# Mutational analysis of a minibinder against a family 2 glycosyltransferase

A phenylalanine in a loop of the target marks one edge of the binding site, beside a hydrophobic helical surface bordered by arginines and lysines. The target is a predicted family 2 glycosyltransferase from Enterobacteriaceae, and the binder is a 65-residue, three-helix minibinder. All structures and binding effects are computed with a model, not measured.

Target sequence: MKMLNYKPLVSVLIPVYNAEKYIERSLNSIINQTYKNLEIIIINDGSTDRTLDIIRTFTDKRITVVNNEKNLKLIKTLNLGLNLCNGKYIARMDSDDISDPERISKQVEYLEYNEKCVACGSQVRYFSEDGKTKRFQFIAPENSNDILSRMYISSPMCHPSVMFRRDVILNNNLEFNKNYPDAEDYHFWYLLSKYGELHNLQEQLLNYRLSKTQITQTYNKIQRDSSEKIRALIFKDDCGFDANSENISSKEMKKLLQIASIKPGILVYFLKMRRKVDYLYLRIFMRSMFRNGLLNFAVVLKHTMRII

Starting binder: MKISFDLFMELLEAIANVYEQTEEEVDEVVARLEEKVKRDPGEDPEEARELLEEVKKHLYRYFRR

Backbone model:
């Protein structure tokens, strides 16, 4: 491979719905990337405000605008967009975020030098227009084992920061799944992880806009329910049993502990689920693990703090 | 076990859930954790206090500014 001279096509996929306040800055941040070999795929999902009018003022020839006849919602719009992309890589972008100028070039460089990596995200910088919106800062775990460990607990990548390989999507018929509404990205990272490594660049390459809706007292119930299904799916796929099962064999426990030695997030999920089902059994289990030198509370806590 | 199992679980869940919480909700969790450390630290109360302080620093790191 010719190192820095090879510049494969990147498709920037931008779903848009009623984004008149933000789309101009967001789109400019992509147009002004130092990486120039882009196609910019904007899917206007039936906007009813000035969003489309604003998009039409842009003359950049790399922009393709597709208009849905009506609001099909995010999952369908994303999946339509995946089928329109022609780049070696697909970079996600939201209509209200701002990409740093070198985001695309840095992510392409990483993926070109790391052929086993199928998706590369970044850290993000939170911002809000009023400066009063506060939220726990998302921390993206860096390497694949830490990402997979986090995945047992919560989504390990910030969706609008992620770039992934298009051929993995096509060859395996991957898509955002409607059965996981508001957490379809979390599930999509899990699907990708089956085909290679995941990585998060530790630089803050995306400015993530906060809104008051995102920080309400009751986090979105739909997202929570979807995330619980995803965690249960991942655990069962890896361990071969449900974390809340009444009977867990010694073989099944050995499998869990083998995974936990590399990806302790699986143990965090397991313990959380067992506490809901059978507190007494959980105490007996924990005592046995300590007696056999298989669990250290401080190690588990410190790992969890490192990846969350 | 140097700290109590119940304290360990409370600390672990506080960390695991912080992504979905407001600063006010974290304040409530921290107050509950401080009371738990006083009442049920386990075999090593000094280690329990040190871990609580480390967890508190983590929970608040991202709300400051």
């Amino acid at each position: 491979m010719k190192m820095l001279n090879y510049k494969p096509l990147v498709s920037v996929l931008i779903p848009v719905y009623n984004a008149e306040k933000y789309i101009e800055r967001s789109l400019n941040s992509i147009i002004n990337q130092t990486y120039k070999n882009l196609e910019i795929i904007i899917i206007n999902d039936g906007s009813t405000d000035r969003t489309l009018d604003i998009i039409r003022t842009f003359t950049d020839k790399r922009i393709t605008v597709v208009n849905n006849e009506k609001n099909l919602k995010l999952i369908k719009t994303l999946n339509l967009g995946l089928n329109l992309c022609n780049g070696k890589y697909i970079a996600r972008m939201d209509s209200d975020d701002i990409s740093d100028p070198e985001r695309i070039s840095k992510q392409v460089e990483y993926l070109e030098y790391n052929e086993k990596c199928v998706a590369c995200g970044s850290q993000v910088r939170y911002f809000s227009e009023d400066g009063k919106t506060k939220r726990f800062q998302f921390i993206a775990p860096e390497n694949s084992n830490d990402i997979l460990s986090r995945m047992y607990i919560s989504s390990p990548m910030c969706h609008p920061s992620v770039m992934f390989r298009r051929d993995v999507i096509l060859n395996n018929n991957l898509e955002f799944n409607k059965n996981y509404p508001d957490a379809e990205d979390y599930h999509f990272w899990y699907l990708l992880s089956k085909y290679g490594e995941l990585h998060n660049l530790q630089e803050q390459l995306l400015n993530y806009r906060l809104s008051k809706t995102q920080i309400t007292q009751t986090y979105n119930k739909i997202q929570r329910d979807s995330s619980e299904k995803i965690r249960a799916l991942i655990f069962k796929d890896d361990c071969g049993f449900d974390a809340n099962s009444e009977n867990i064999s010694s073989k099944e426990m050995k499998k869990l502990l083998q995974i936990a030695s590399i990806k302790p997030g699986i143990l965090v999920y397991f313990l959380k689920m067992r506490r809901k089902v059978d507190y007494l059994y959980l105490r007996i289990f924990m005592r046995s693990m300590f007696r056999n030198g298989l669990l250290n509370f401080a190690v588990v806590l410190k790992h969890t703090m490192r990846i969350i | 076990m140097k700290i109590s199992f119940d304290l360990f679980m409370e600390l672990l869940e506080a960390i695991a859930n912080v992504y979905e919480q407001t600063e006010e909700e974290v304040d409530e969790v921290v107050a509950r954790l401080e009371e738990k450390v006083k009442r049920d630290p386990g075999e090593d109360p000094e280690e329990a206090r040190e871990l609580l302080e480390e967890v508190k620093k983590h929970l608040y790191r991202y709300f400051r500014r």

Binder helix 1 initially lays F5, F8, M9, L12 and I15 along the target's helices, while binder D6, E10 and E13 pair with target R283 and R275. The binder's C-terminal tail meets the loop phenylalanine, target F136. Throughout, residues numbered above 65 belong to the target and the rest to the binder. Each trial mutates the template, the best design so far, and is compared with it.

## Trial 1: V18P+H58F

V18P+H58F is predicted to be damaging, and the template is kept. P18 retains target F136 and adds I308, while F58 extends from target M305 to F136 and I308. Binder N17, however, loses its hydrogen bond to target K272. Proline may distort the end of helix 1 enough to outweigh the added hydrophobic contact.

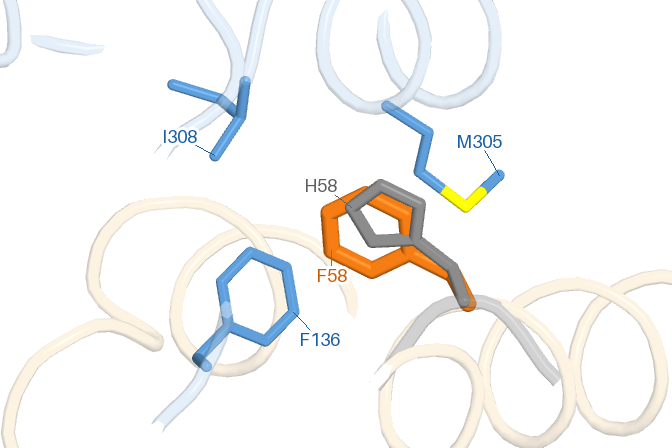
H58F with target F136, M305 and I308, showing the old side chain in gray, the new one in orange and target residues in blue. The close-ups each come from a single predicted structure, whose polar contacts are dashed; some don't hold up in repeat predictions, and the text doesn't count them.

## Trial 2: E54I+Y62A

Predicted binding is weaker with E54I+Y62A, so neither mutation is retained. Position 54 in helix 3 still touches target M305, the tail alanine still meets target F136 and Q137, and binder R61 gains a hydrogen bond to the I308 backbone. These contacts do not explain the decline.

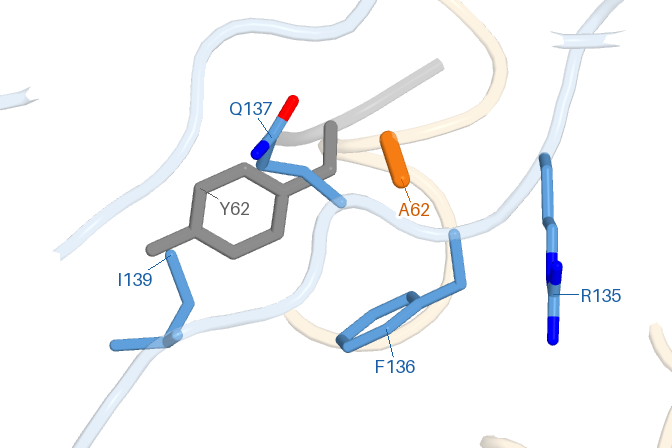
Y62A beside target R135, F136, Q137 and I139.

## Trial 3: F5H+M9Y+E25A

F5H+M9Y+E25A is far inferior by the score and is discarded. The variant cannot be placed reliably on the target. In the template, F5 and M9 of helix 1 cover a surface that includes target L271, L282, M286 and F297, whereas E25 in helix 2 has no consistent partner. A polar histidine and a bulky tyrosine may fit that surface poorly, although no mutation is isolated.

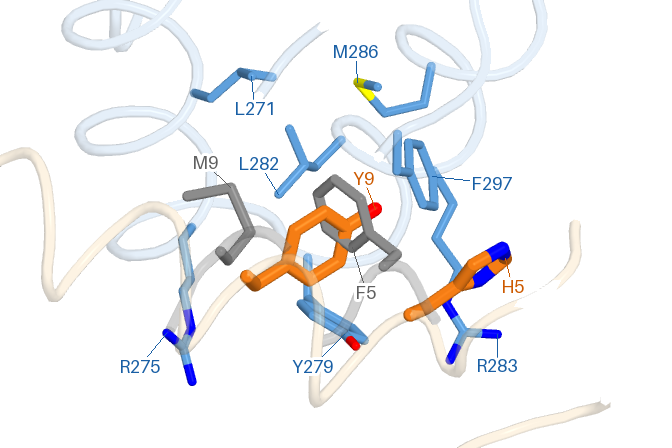
F5H and M9Y among target L271, R275, Y279, M286 and F297.

## Trial 4: A16E+Q21E

A16E+Q21E is predicted to be severely damaging, and the template stands. No dependable bound arrangement emerges. Before mutation, A16 of helix 1 lightly brushes target I153 and V268, and loop residue Q21 makes no lasting contact. A plausible cause is the cost of burying a carboxylate beside these aliphatic side chains.

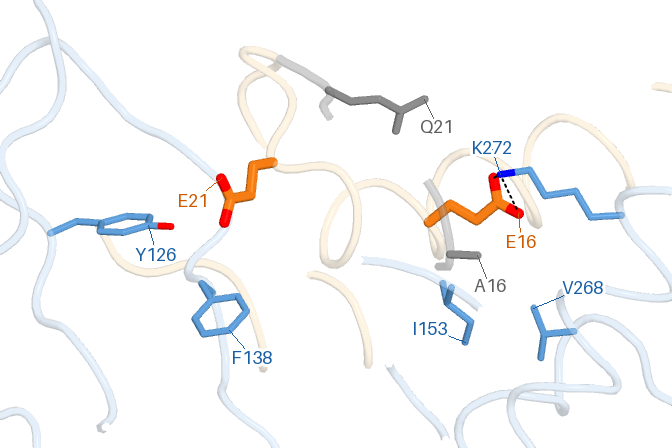
A16E and Q21E with target Y126, F138, I153, V268 and K272.

## Trial 5: F5I+E20D

Predicted binding is stronger with F5I+E20D, which becomes the template. I5 keeps target R283 and M286 but gives up Y279, L282 and F297, while binder M9 gains L282 and M286. The smaller side chain may let the neighboring methionine settle more closely. In the loop after helix 1, position 20 trades a marginal contact with target R224 for one with R135, and binder Y19 reaches target S154. Either mutation could account for the gain.

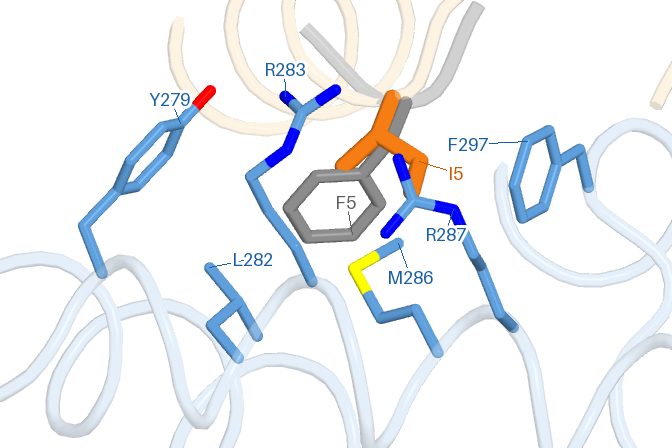
F5I among target Y279, L282, R283, M286, R287 and F297.

## Trial 6: L11A+Y19H

L11A+Y19H is inferior by the score and is dropped. A11 in helix 1 still meets target L301, but H19 loses S154 and only grazes its surroundings. Binder V18 and F63 both lose target F136. This loosening around the target loop may outweigh new contacts from binder L51 to L301 and from Y62 to the I308 backbone.

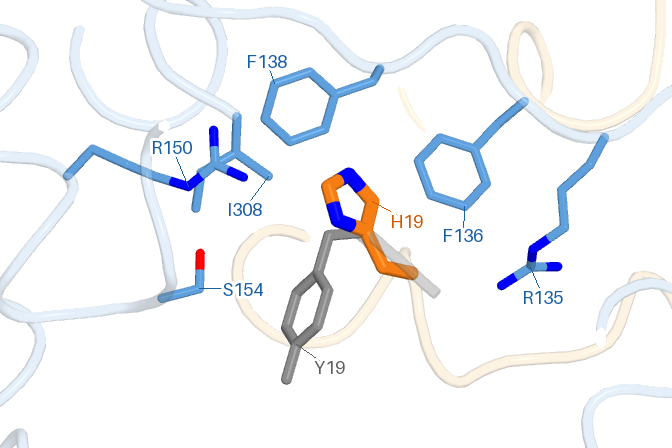
Y19H with target R135, F136, F138, R150, S154 and I308.

## Trial 7: Y62N+F63Y

Y62N+F63Y is predicted to be advantageous, and both tail mutations enter the template. N62 gives up target I139 but hydrogen-bonds to the Q137 backbone, and Y63 stays against R135 and F136. Binder Y19 shifts from S154 to F136 and F138 and bonds to the I139 backbone. Loops often leave backbone groups free for hydrogen bonding, which may explain why a more polar tail suits this region.

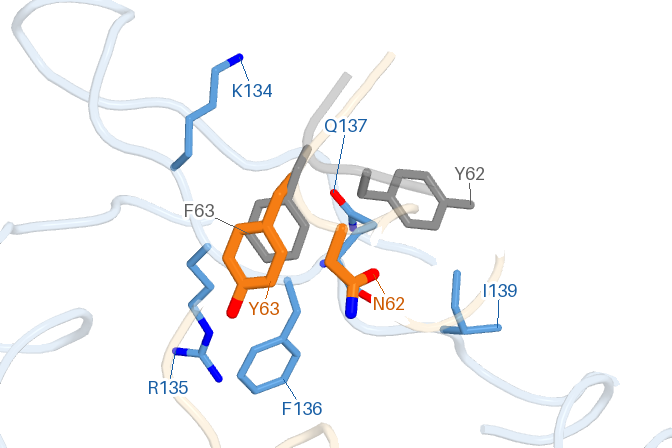
Y62N and F63Y along target K134, R135, F136, Q137 and I139.

## Trial 8: Y19L+E28K

With Y19L+E28K, predicted binding is weaker, and the template is unchanged. L19 retains target F136 and I308 but loses F138, R150 and the tyrosine's hydrogen bonds to the target backbone. Binder E13 and N17 also disengage from target K272. K28 in helix 2 has no stable contact, but its charge reversal could be unfavorable near a basic site, so the decline cannot be assigned to leucine alone.

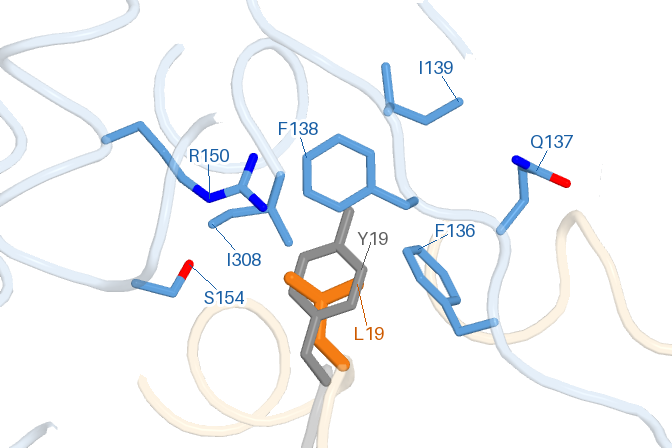
Y19L with target F136, F138, I139, R150 and I308.

## Trial 9: I3V+E10A

I3V+E10A is predicted to be strongly damaging and is not adopted. In the N-terminal loop, the shorter V3 scarcely reaches target F297. In helix 1, A10 cannot form the salt bridge to target R275, and binder F8 loses L271. Reduced hydrophobic coverage and the missing charge pair may both contribute.

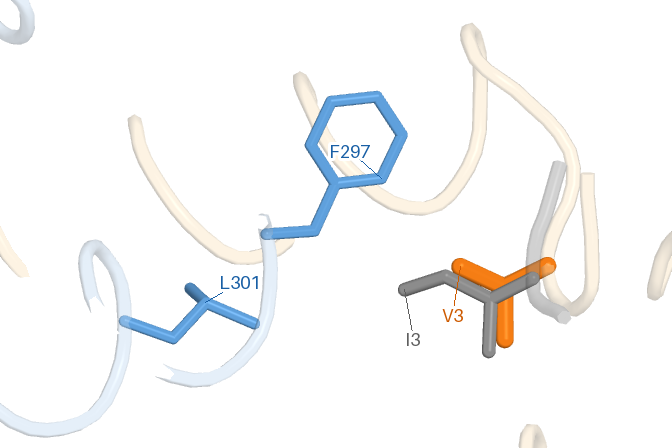
I3V beside target F297 and L301.

## Trial 10: E54D+R61L

Predicted binding is much weaker with E54D+R61L, and the template is retained. The modelled complex is too uncertain to assign contacts. In the template, tail residue R61 lies against target I139 and hydrogen-bonds to the I308 backbone, while E54 only skims K302 and M305. A leucine side chain cannot donate a hydrogen bond, and aspartate may destabilize helix 3; either could be responsible.

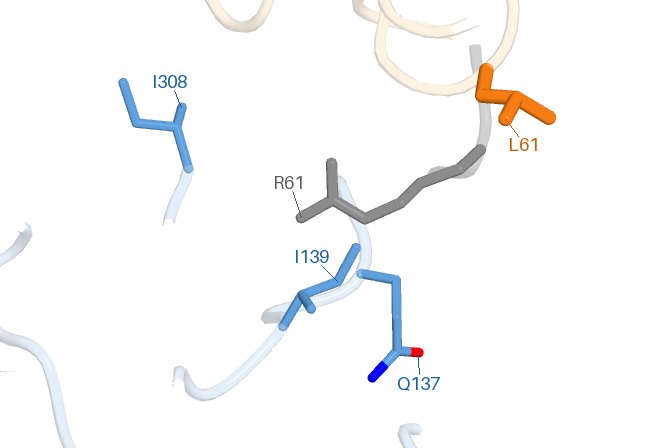
R61L with target Q137, I139 and I308.

## Trial 11: A16V+Y19L+R64K

A16V+Y19L+R64K is superior by the score and becomes the template. V16 rests against target I153, which alanine hardly reaches. L19 again keeps F136 and I308 while losing the tyrosine's hydrogen bonds, and tail position 64 has no regular partner before or after. Because Y19L also appears in the inferior variant of trial 8, better hydrophobic filling by V16 is the likeliest explanation, though it is not tested alone.

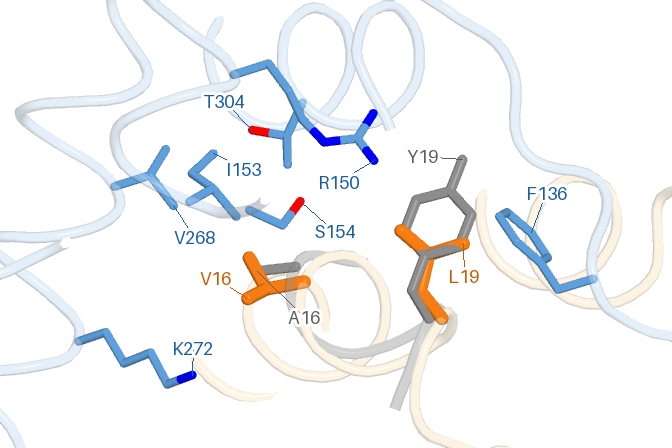
Y19L and A16V with target F136, R150, I153, S154 and V268.

## Trial 12: L12W+E13Y

By the score, L12W+E13Y is markedly inferior, and both helix 1 mutations are rejected. W12 keeps the leucine's partners, target V268, L301 and T304, adds L267, L271 and V300, and hydrogen-bonds to T304. Yet Y13 forfeits the salt bridge to target R275, binder D6 loses Y279, and F8 loses L271. The large indole may gain its contacts by displacing the rest of the helix.

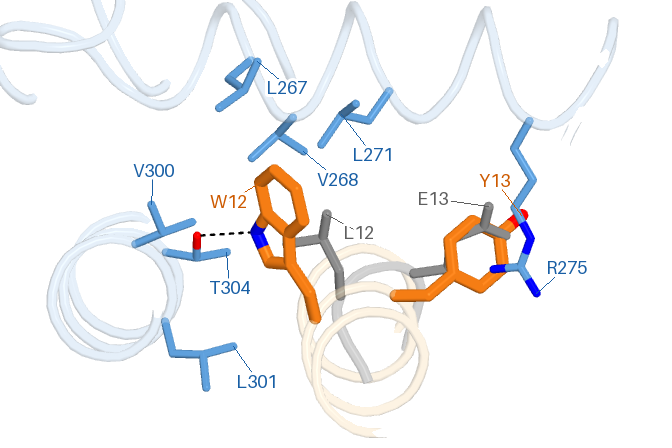
L12W and E13Y among target V268, L271, R275, L301 and T304.

## Trial 13: I15L+L19Y

I15L+L19Y is predicted to be tolerated, with essentially no change, so the template stays. Y19 recovers target F138, R150 and the hydrogen bonds to the I139 and I308 backbone. L15 in helix 1 keeps T304 and M305 but loses I308. The effects may cancel, or both may be small.

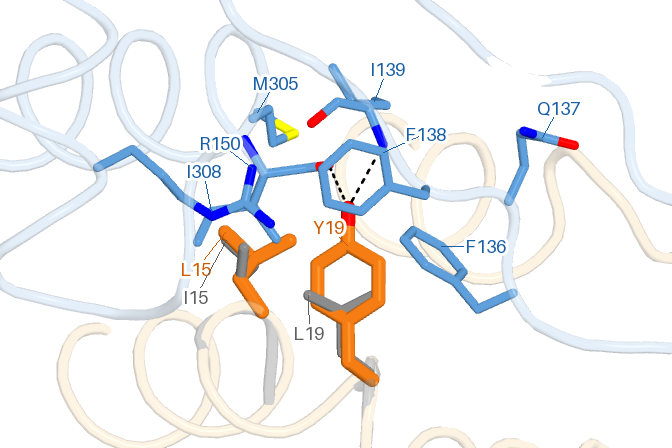
L19Y and I15L with target F136, F138, I139, R150, M305 and I308.

## Trial 14: L12F+H58L

L12F+H58L gives far weaker predicted binding and is set aside. F12 exchanges target T304 for V300, while L58 in helix 3 preserves the contacts with F136 and M305. Farther away, binder M1 loses target R287, and I3 and I5 lose F297. As with tryptophan, an aromatic ring at position 12 may unseat helix 1, although H58L could also contribute.

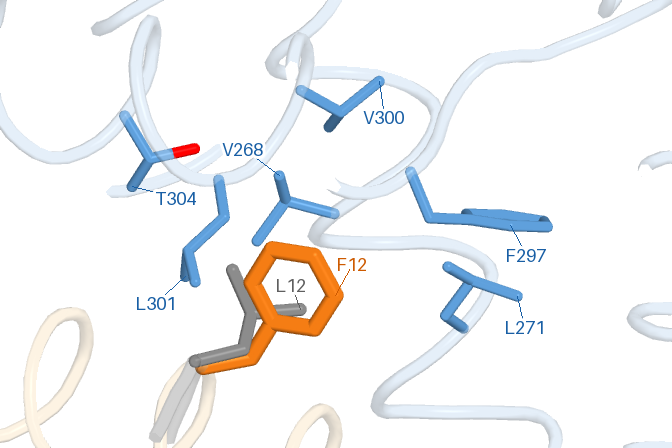
L12F among target V268, L271, F297, V300, L301 and T304.

## Trial 15: E25A+Y63L

E25A+Y63L is predicted to be highly damaging, leaving the template in place. In this template, E25 of helix 2 hydrogen-bonds to target Y219, and Y63 lies along K134, R135 and F136 and bonds to the F136 backbone. Neither replacement maintains a target contact, and binder H58 and R61 also lose F136. The pair probably releases two separate attachments to target loops.

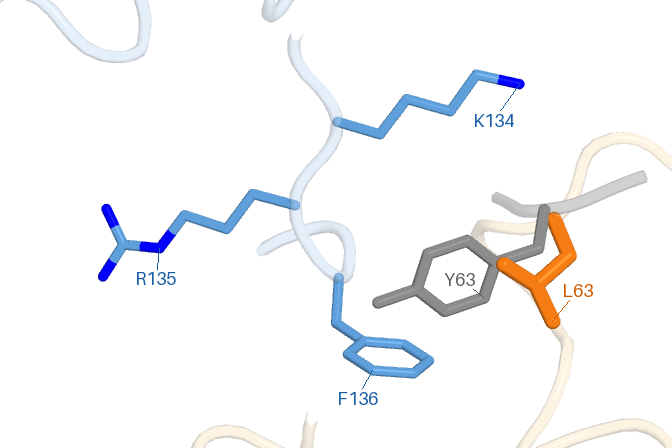
Y63L beside target K134, R135 and F136.

## Final design and interface requirements

The best design is the template from trial 11, which carries F5I+A16V+Y19L+E20D+Y62N+F63Y+R64K. Its predicted binding is far stronger than that of the starting binder, and its interface is modelled with confidence.

Final binder: MKISIDLFMELLEAIVNVLDQTEEEVDEVVARLEEKVKRDPGEDPEEARELLEEVKKHLYRNYKR

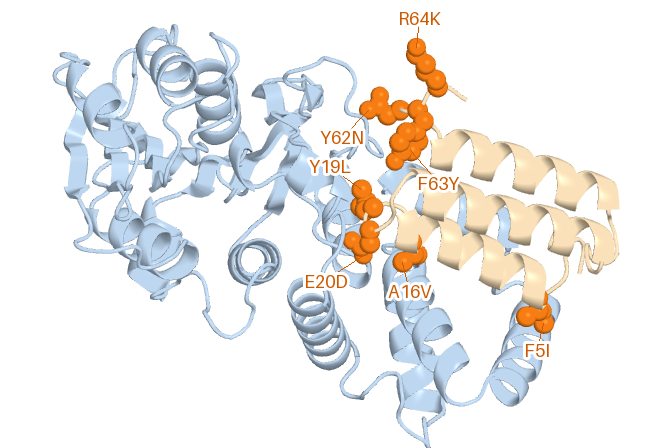
The final complex, with the target in pale blue, the binder in pale orange and side chains that differ from the start as orange spheres.

The predictions favor a helix with a closely fitted hydrophobic face. Binder F8, M9, L12 and I15 cover the target surface around L271, M286, L301 and M305, with compact branched side chains at positions 5 and 16, while the preceding I3 reaches F297. Acidic residues at positions 6, 10 and 13 flank this face and pair with target R283 and R275.

Around target F136, the favored tail hydrogen-bonds to the target backbone through R61, N62 and Y63. Position 19 accepts leucine or tyrosine, depending on context, and binder E25 supplies a polar contact with target Y219.

Because every trial combines mutations, the cautions for single positions are inferences. The predictions disfavor aromatic bulk at positions 9 and 12, histidine at 5 or 19, negative charge at 16, proline at 18, leucine at 61 or 63, and loss of the acids facing R275. They favor side chains that fit while preserving neighboring interactions over those that simply touch more of the target.